# A nanobody against ClpS, one trial at a time

The surface that this nanobody covers on ClpS, the ATP-dependent Clp protease adapter protein, is built from helices. It mixes aromatic side chains with polar and charged ones, among them several glutamates.

Target sequence: MHAPSEIRLTFNQDRPQSNEDDGSGLAVQEAKPILQAPPMYKVVLFNDDYTPMDFVVEVLETFFSLNRELATKIMLTVHTEGRAVCGLFTRDIAETKAMQVNQYARESQHPLLCEIEKDG

Starting nanobody sequence: QVQLVESGGGLVQAGGSLRLSCAASGITVSNSFMAWYRQDPGKQRALVARISPRGRTYYDDSVKGRFTISRDNAKNTVHLQMNSLKPEDTAVYYCNAFDVDTAEMYWGQGTQVTVSS

The two are predicted to dock like this:
């Protein structure tokens, strides 16, 4: 087992043009299963008036493995635009990242909010 | 089972120094936010100093320049060097750990620091 475990492949049998086929899949000319990448999710931080900027940079560096320069740029985007995308992950990883950030923020007595949004 | 065991507290005259130690087991200090909190009688615990997994430190303004948090990854311990102690530093000091991966938080038993004038 050499593939990363956080990526899941899903066969999609639905109706769009790419779904027009779909007689399930044996050597069937009309319908073959289509491999597709798992849905991806944005992990998003939201601005508030109370969480210190240096705390936000520390969160970005630690939980999203960003260097200080990029973490600072994302923190400034949160401040100026009200929100910023911190990374893009499969659903399970994005949910875990949001939970880790929110839990750390609450334990540190900050109202910083992190949520996920489906990408696309 | 995670345990955090503080030591190094005691009675000291104002202007003196103490070094607190926190020995951790069941958790890796280099993969945790490690912190020292203190609690005055009748009050909630307040953050004194924190060290991140990457080694970035934070200090409450009241202790900046006098206290230093540090970490020994090989011994899995965290320290608080407290210099120029003042009577208002008198409190119970607690070691705190937040495991980055599990998002679980742990506390030590606390150690008393008393600074006499």
């Amino acid at each position: 087992m050499h593939a990363p475990s956080e990526i899941r492949l899903t066969f999609n049998q639905d109706r769009p043009q790419s779904n027009e086929d779909d007689g399930s899949g044996l050597a069937v000319q009309e319908a073959k299963p289509i491999l597709q990448a798992p849905p991806m999710y944005k992990v998003v931080l939201f601005n508030d008036d109370y969480t210190p900027m240096d705390f936000v940079v520390e969160v970005l560096e630690t939980f999203f493995s960003l260097n200080r320069e990029l973490a600072t740029k994302i923190m400034l985007t949160v401040h100026t635009e009200g929100r910023a995308v911190c990374g893009l992950f499969t659903r399970d990883i994005a949910e875990t990242k949001a939970m880790q950030v929110n839990q750390y923020a609450r334990e540190s007595q900050h109202p910083l909010l992190c949520e996920i949004e489906k990408d696309g | 089972q995670v345990q955090l065991v503080e030591s190094g507290g005691g009675l000291v005259q104002a202007g003196g120094s103490l070094r607190l130690s926190c020995a951790a087991s069941g958790i890796t200090v280099s993969n945790s936010f490690m912190a020292w909190y203190r609690q005055d009688p009748g009050k909630q615990r307040a953050l004194v100093a924190r060290i991140s997994p990457r080694g970035r430190t934070y200090y409450d303004d009241s202790v900046k320049g006098r206290f230093t948090i540090s970490r020994d990854n090989a011994k899995n311990t965290v320290h608080l060097q407290m210099n120029s102690l003042k009577p208002e530093d008198t409190a119970v000091y607690y070691c705190n750990a937040f495991d980055v991966d599990t998002a679980e938080m742990y506390w030590g038993q606390g150690t008393q620091v008393t600074v006499s004038s």

Numbering runs sequentially along each chain, rather than following an antibody scheme. All structures and effects on binding here are computed estimates, not measured results. Each trial alters the running best, which at first is the starting design.

## Pro53 to Val

Is swapping the binder's Pro53 to Val harmful or helpful to the complex? Very harmful, by prediction. In CDR2, Pro53 rests against the target's Thr62, whereas the valine version cannot be placed reliably on ClpS. Valine is similarly small and nonpolar, so the loss may lie in the backbone restraint that proline's ring provides. Proline stays.

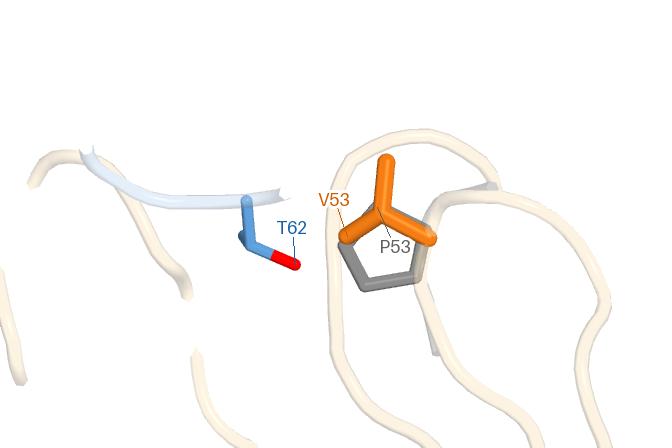
Pro53 to Val near Thr62, with the old side chain gray, the new one orange and the target's residues blue. Throughout, dashed lines are the polar contacts of just the one model drawn; the description keeps to bonds found in a majority of the models.

## Phe98 to Leu

Would you expect swapping the binder's Phe98 to Leu to destabilise the complex? Yes, it is predicted to be greatly destabilised. This CDR3 ring lies against the target's Phe63, Gln103 and Tyr104. With leucine, no dependable binding arrangement emerges, perhaps because a smaller, branched group cannot replace a flat aromatic face. The swap is dropped.

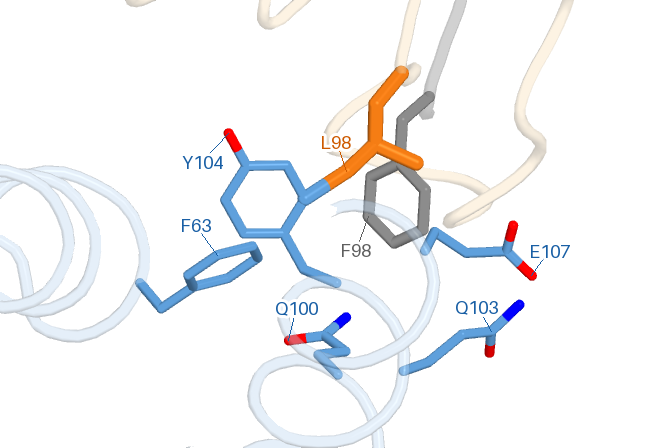
Phe98 to Leu, with the target's Phe63, Gln100, Gln103, Tyr104 and Glu107.

## Phe33 to His

Is complex formation favoured or disfavoured by swapping the binder's Phe33 to His? Strongly disfavoured, in the model. From CDR1, Phe33 touches the target's Glu58, Thr62, Phe63 and Tyr104, bridging both helical stretches of the site. Histidine leaves the nanobody's placement uncertain. Its smaller, more polar ring probably suits the aromatic neighbours less well, and Phe33 is retained.

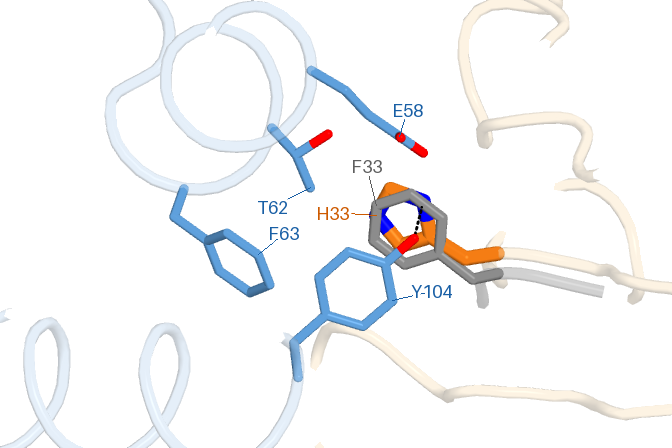
Phe33 to His among the target's Glu58, Thr62, Phe63 and Tyr104.

## Phe98 to Tyr

Does swapping the binder's Phe98 to Tyr weaken the interaction? Yes, the predicted interaction weakens sharply. Tyrosine keeps the ring that meets the target's Phe63, Gln103 and Tyr104, yet yields no trustworthy model of the complex. The added hydroxyl may lack room or a hydrogen-bond partner. The starting design remains the running best.

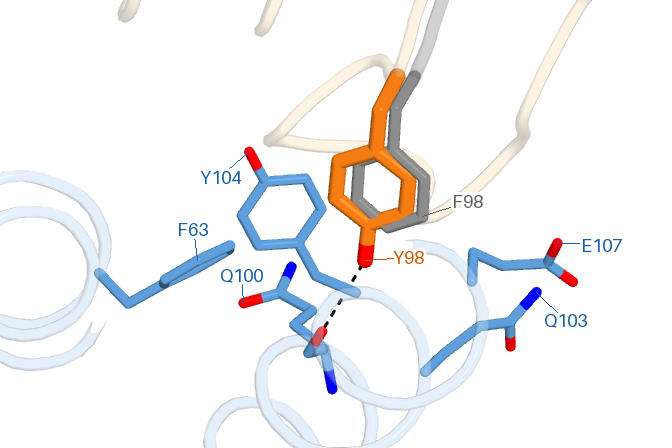
Phe98 to Tyr, with the target's Phe63, Gln100, Gln103, Tyr104 and Glu107.

## Arg54 to Val and Val100 to Ile

How would you characterise the joint effect of swapping the binder's Arg54 to Val and Val100 to Ile? Favourable: predicted binding improves. In CDR2, Val54 keeps arginine's contact with the target's Glu61 but gives up a hydrogen bond to the backbone of Leu66. In CDR3, Ile100 still meets the target's Thr62 and Phe63 and keeps the backbone hydrogen bond to its Gln100.

Isoleucine's extra carbon may fill space better, and valine has less flexibility to lose than arginine, but neither swap can be credited alone. Both enter the running best.

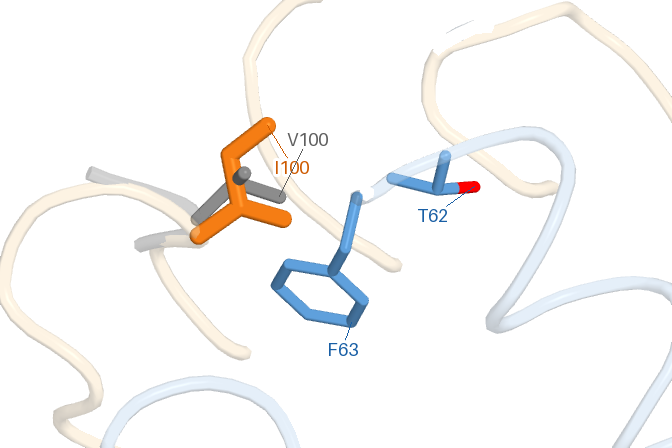
Val100 to Ile beside the target's Thr62 and Phe63.

## Phe98 to Trp

Is swapping the binder's Phe98 to Trp harmful or helpful? The prediction is that it does great harm. In the running best, Phe98 sits against the target's Gln103 and Tyr104; with tryptophan, the nanobody finds no convincing position. The double ring may be too bulky. Taken with leucine and tyrosine, this suggests a close fit to phenylalanine, which stays.

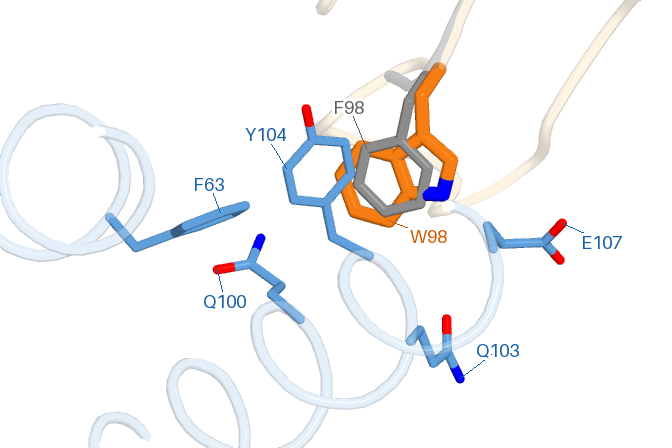
Phe98 to Trp, with the target's Phe63, Gln100, Gln103, Tyr104 and Glu107.

## Arg50 to Ser

Would you expect swapping the binder's Arg50 to Ser to destabilise the complex? Yes, a large loss of stability is predicted. Arg50, in CDR2, forms a salt bridge with the target's Glu58, and the serine version has no reliable placement. Short and uncharged, serine cannot supply that pairing and probably leaves the acid without a partner. It is not adopted.

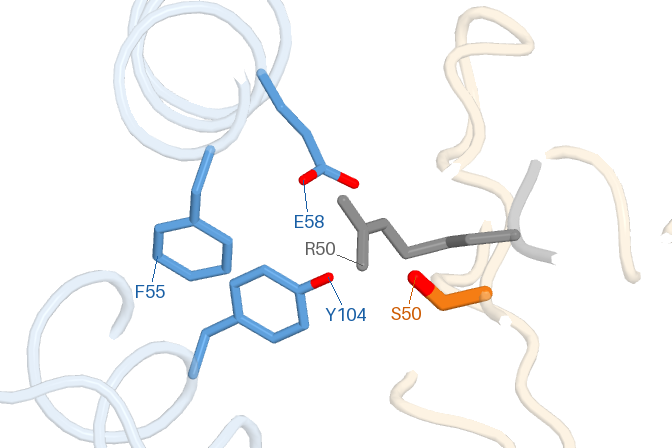
Arg50 to Ser, with the target's Phe55, Glu58 and Tyr104.

## Met105 to Ser

Is complex formation favoured or disfavoured by swapping the binder's Met105 to Ser? Favoured, according to the model. Both side chains at this CDR3 position touch the target's Glu107, and after the swap the binder's Phe98 reaches Glu107 too. A small polar group plausibly suits the acid better than a long greasy one, and may let the ring settle closer. Ser105 is carried forward.

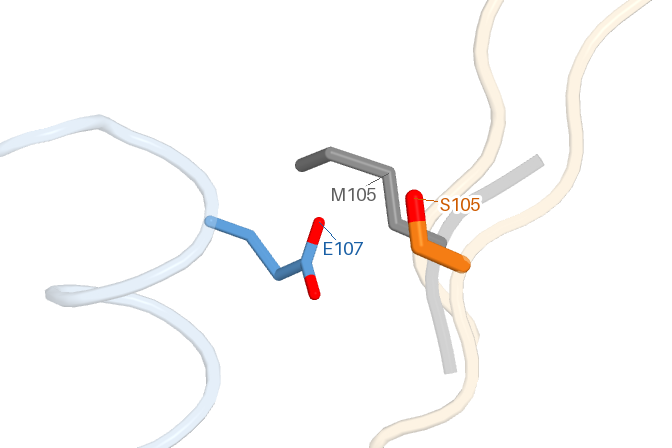
Met105 to Ser beside the target's Glu107.

## Pro53 to Val, with Val54, Ile100 and Ser105 in place

Does swapping the binder's Pro53 to Val weaken the interaction in this newer background? Yes, the modelled interaction is much weaker. This time the complex can be placed, but valine only grazes the target's Thr62, against which proline sits firmly. That fits the idea that proline shapes the loop for this contact. The running best is unchanged.

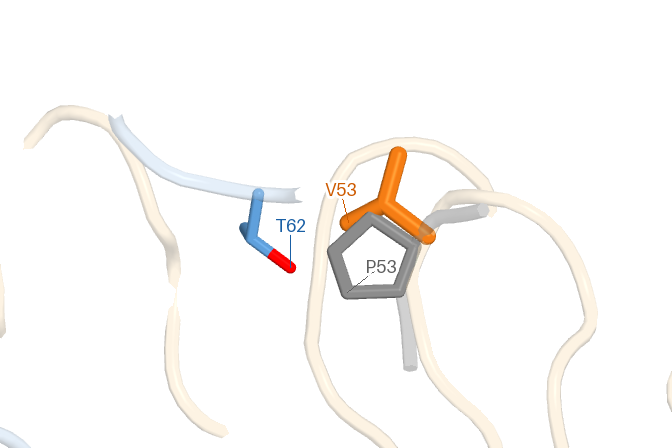
Pro53 to Val beside the target's Thr62.

## Asp101 to Ser

What effect on binding does swapping the binder's Asp101 to Ser have? An unfavourable one: predicted binding suffers. Either residue at this CDR3 position makes a backbone hydrogen bond with the target's Gln100, so the contacts do not explain the decline. Aspartate might help hold the loop's shape, though that is conjecture. Asp101 is kept.

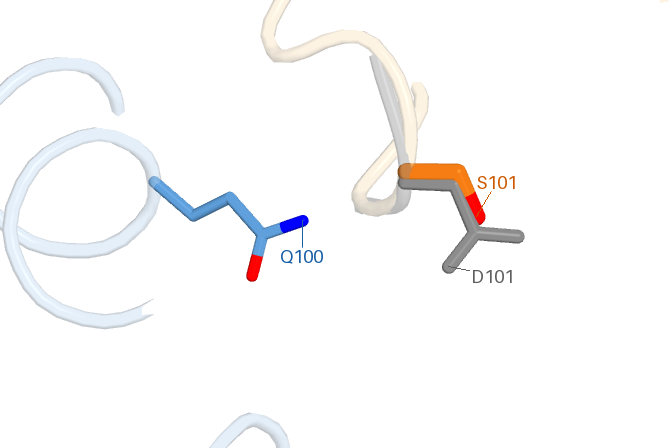
Asp101 to Ser near the target's Gln100.

## Pro53 to Ile

Is swapping the binder's Pro53 to Ile harmful or helpful? It is predicted to be severely harmful. Isoleucine lies against the target's Thr62 just as proline does, so lost contact cannot be the explanation. Like valine, it branches close to the backbone and lacks proline's ring, which again suggests that loop geometry matters. Pro53 remains.

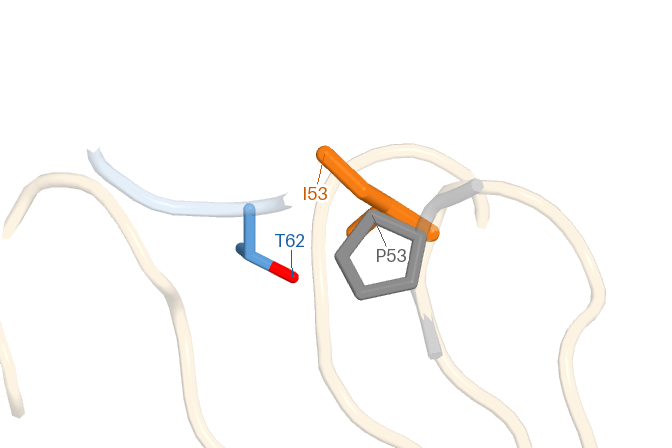
Pro53 to Ile beside the target's Thr62.

## Arg50 to Lys

Would you expect swapping the binder's Arg50 to Lys to destabilise the complex? No, the complex is predicted to be stabilised. In the running best, arginine makes a salt bridge with the target's Glu58 and a hydrogen bond to its Tyr104, and lysine preserves both. The contacts therefore leave the gain unexplained, although lysine's compact tip may fit more easily. The contrast with serine suggests that reach and positive charge are the shared requirement. Lys50 joins the running best.

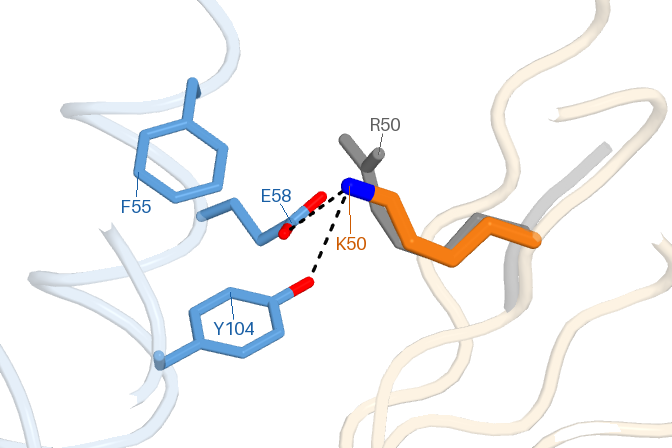
Arg50 to Lys, with the target's Phe55, Glu58 and Tyr104.

## Phe98 to Leu, with Lys50, Val54, Ile100 and Ser105 in place

Is complex formation favoured or disfavoured by swapping the binder's Phe98 to Leu in this setting? Heavily disfavoured, by prediction. Phe98 now contacts the target's Gln103, Tyr104 and Glu107, and leucine once more leaves the binding arrangement unresolved. The gains elsewhere apparently cannot make up for the ring, so it stays.

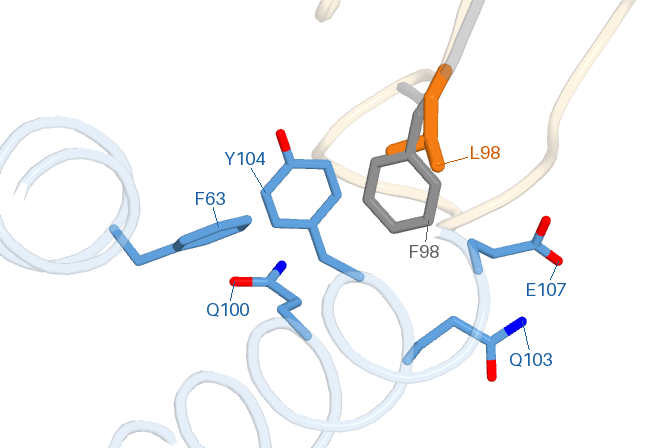
Phe98 to Leu, with the target's Phe63, Gln100, Gln103, Tyr104 and Glu107.

## Arg56 to Asp and Ile100 to Leu

Does swapping the binder's Arg56 to Asp and Ile100 to Leu weaken the interaction? Yes, the computed weakening is large. Arg56, in CDR2, forms a salt bridge with the target's Glu61 while lying near its like-charged Arg68. Aspartate reverses this, pairing with Arg68 but facing the negative Glu61.

Leu100 retains isoleucine's contacts with the target's Thr62, Phe63 and Gln100. Nearby, however, the binder's Asp101 loses its backbone hydrogen bond to Gln100, and its Ala103 loses touch with the target's Gln103, suggesting that CDR3 shifts. Either swap could be responsible, and neither is kept.

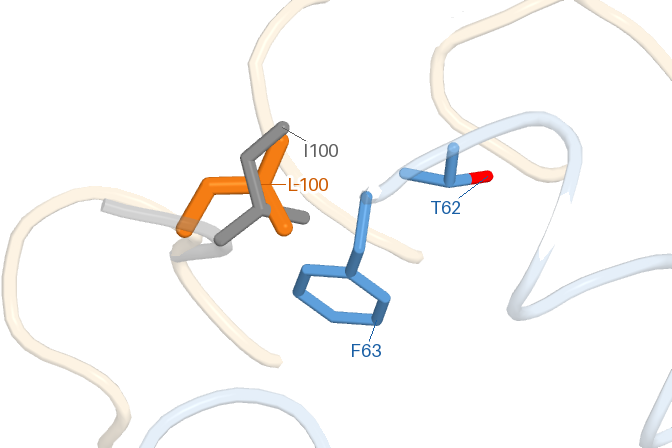
Ile100 to Leu beside the target's Thr62 and Phe63.

## Phe33 to Tyr and Arg56 to Tyr

How would you characterise the effect of swapping the binder's Phe33 and Arg56 both to Tyr? Very unfavourable: expected binding falls steeply. Tyr33 keeps phenylalanine's contacts and adds hydrogen bonds to the target's Glu58 and Thr62. Tyr56 leans on Glu58, escaping the like charge of Arg68 but abandoning the salt bridge with Glu61.

The lost bridge may be costly, or the hydroxyl of Tyr33 may crowd its site; the paired trial cannot separate these possibilities. Added hydrogen bonds evidently do not guarantee a better prediction, and both swaps are dropped.

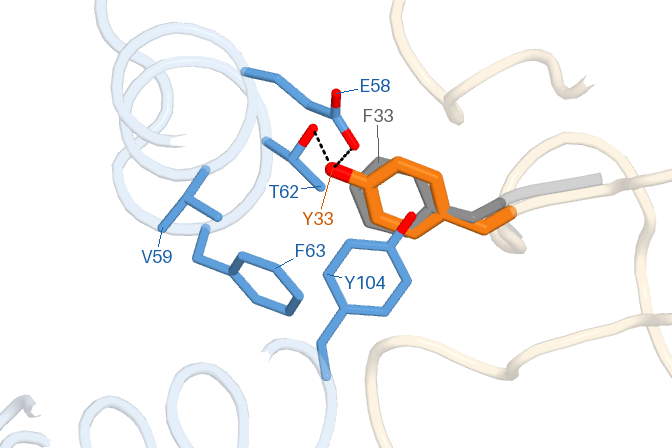
Phe33 to Tyr among the target's Glu58, Val59, Thr62, Phe63 and Tyr104.

## Phe98 to Arg and Ser105 to Leu

Is swapping the binder's Phe98 to Arg and Ser105 to Leu harmful or helpful? Highly harmful, in the model. Beforehand, Phe98 touches the target's Gln103, Tyr104 and Glu107, while Ser105 both touches Glu107 and now hydrogen-bonds to it. Afterwards, no credible placement remains. Arginine could in principle pair with the acid, but it removes the aromatic ring, and leucine removes the hydroxyl. Earlier results make position 98 a suspect without isolating it. The running best stands.

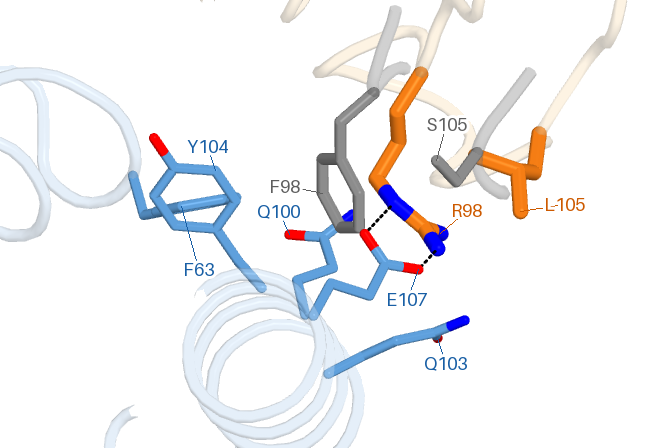
Phe98 to Arg and Ser105 to Leu, with the target's Phe63, Gln100, Gln103, Tyr104 and Glu107.

## The overall best design

The best design carries Arg50 to Lys, Arg54 to Val, Val100 to Ile and Met105 to Ser. It is predicted to bind far better than the start, and its interface is modelled with confidence.

Final nanobody sequence: QVQLVESGGGLVQAGGSLRLSCAASGITVSNSFMAWYRQDPGKQRALVAKISPVGRTYYDDSVKGRFTISRDNAKNTVHLQMNSLKPEDTAVYYCNAFDIDTAESYWGQGTQVTVSS

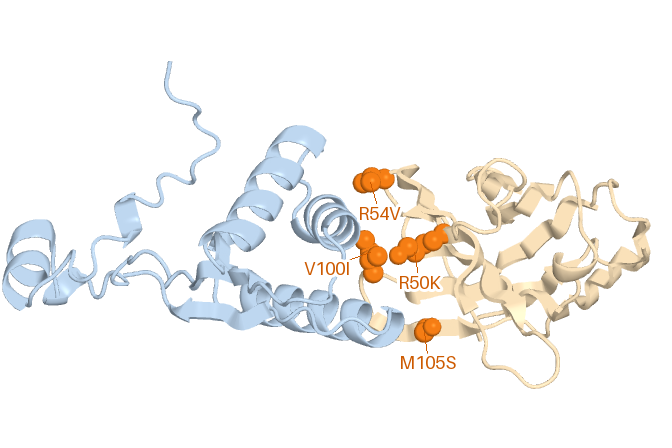
The whole final complex, with the target pale blue, the binder pale orange and the side chains that differ from the start as orange spheres.

## What ClpS wants from a binder

The predictions favour phenylalanine at binder positions 33 and 98, the first against the target's Glu58, Thr62, Phe63 and Tyr104, the second against its Gln103, Tyr104 and Glu107. They also favour proline at 53 beside the target's Thr62, and a long positive side chain at 50 for its Glu58, with lysine ahead of arginine.

Around these, the models prefer a small polar serine at binder position 105, facing the target's Glu107, and aspartate over serine at 101. Val54 and Ile100 are supported only as a pair. Arg56 is worth keeping opposite the target's Glu61, though it was only ever replaced alongside another swap.

The predictions argue against resizing or adding polarity to the ring at 98, putting histidine at 33, trading Pro53 for a branched side chain, or removing the charge at 50.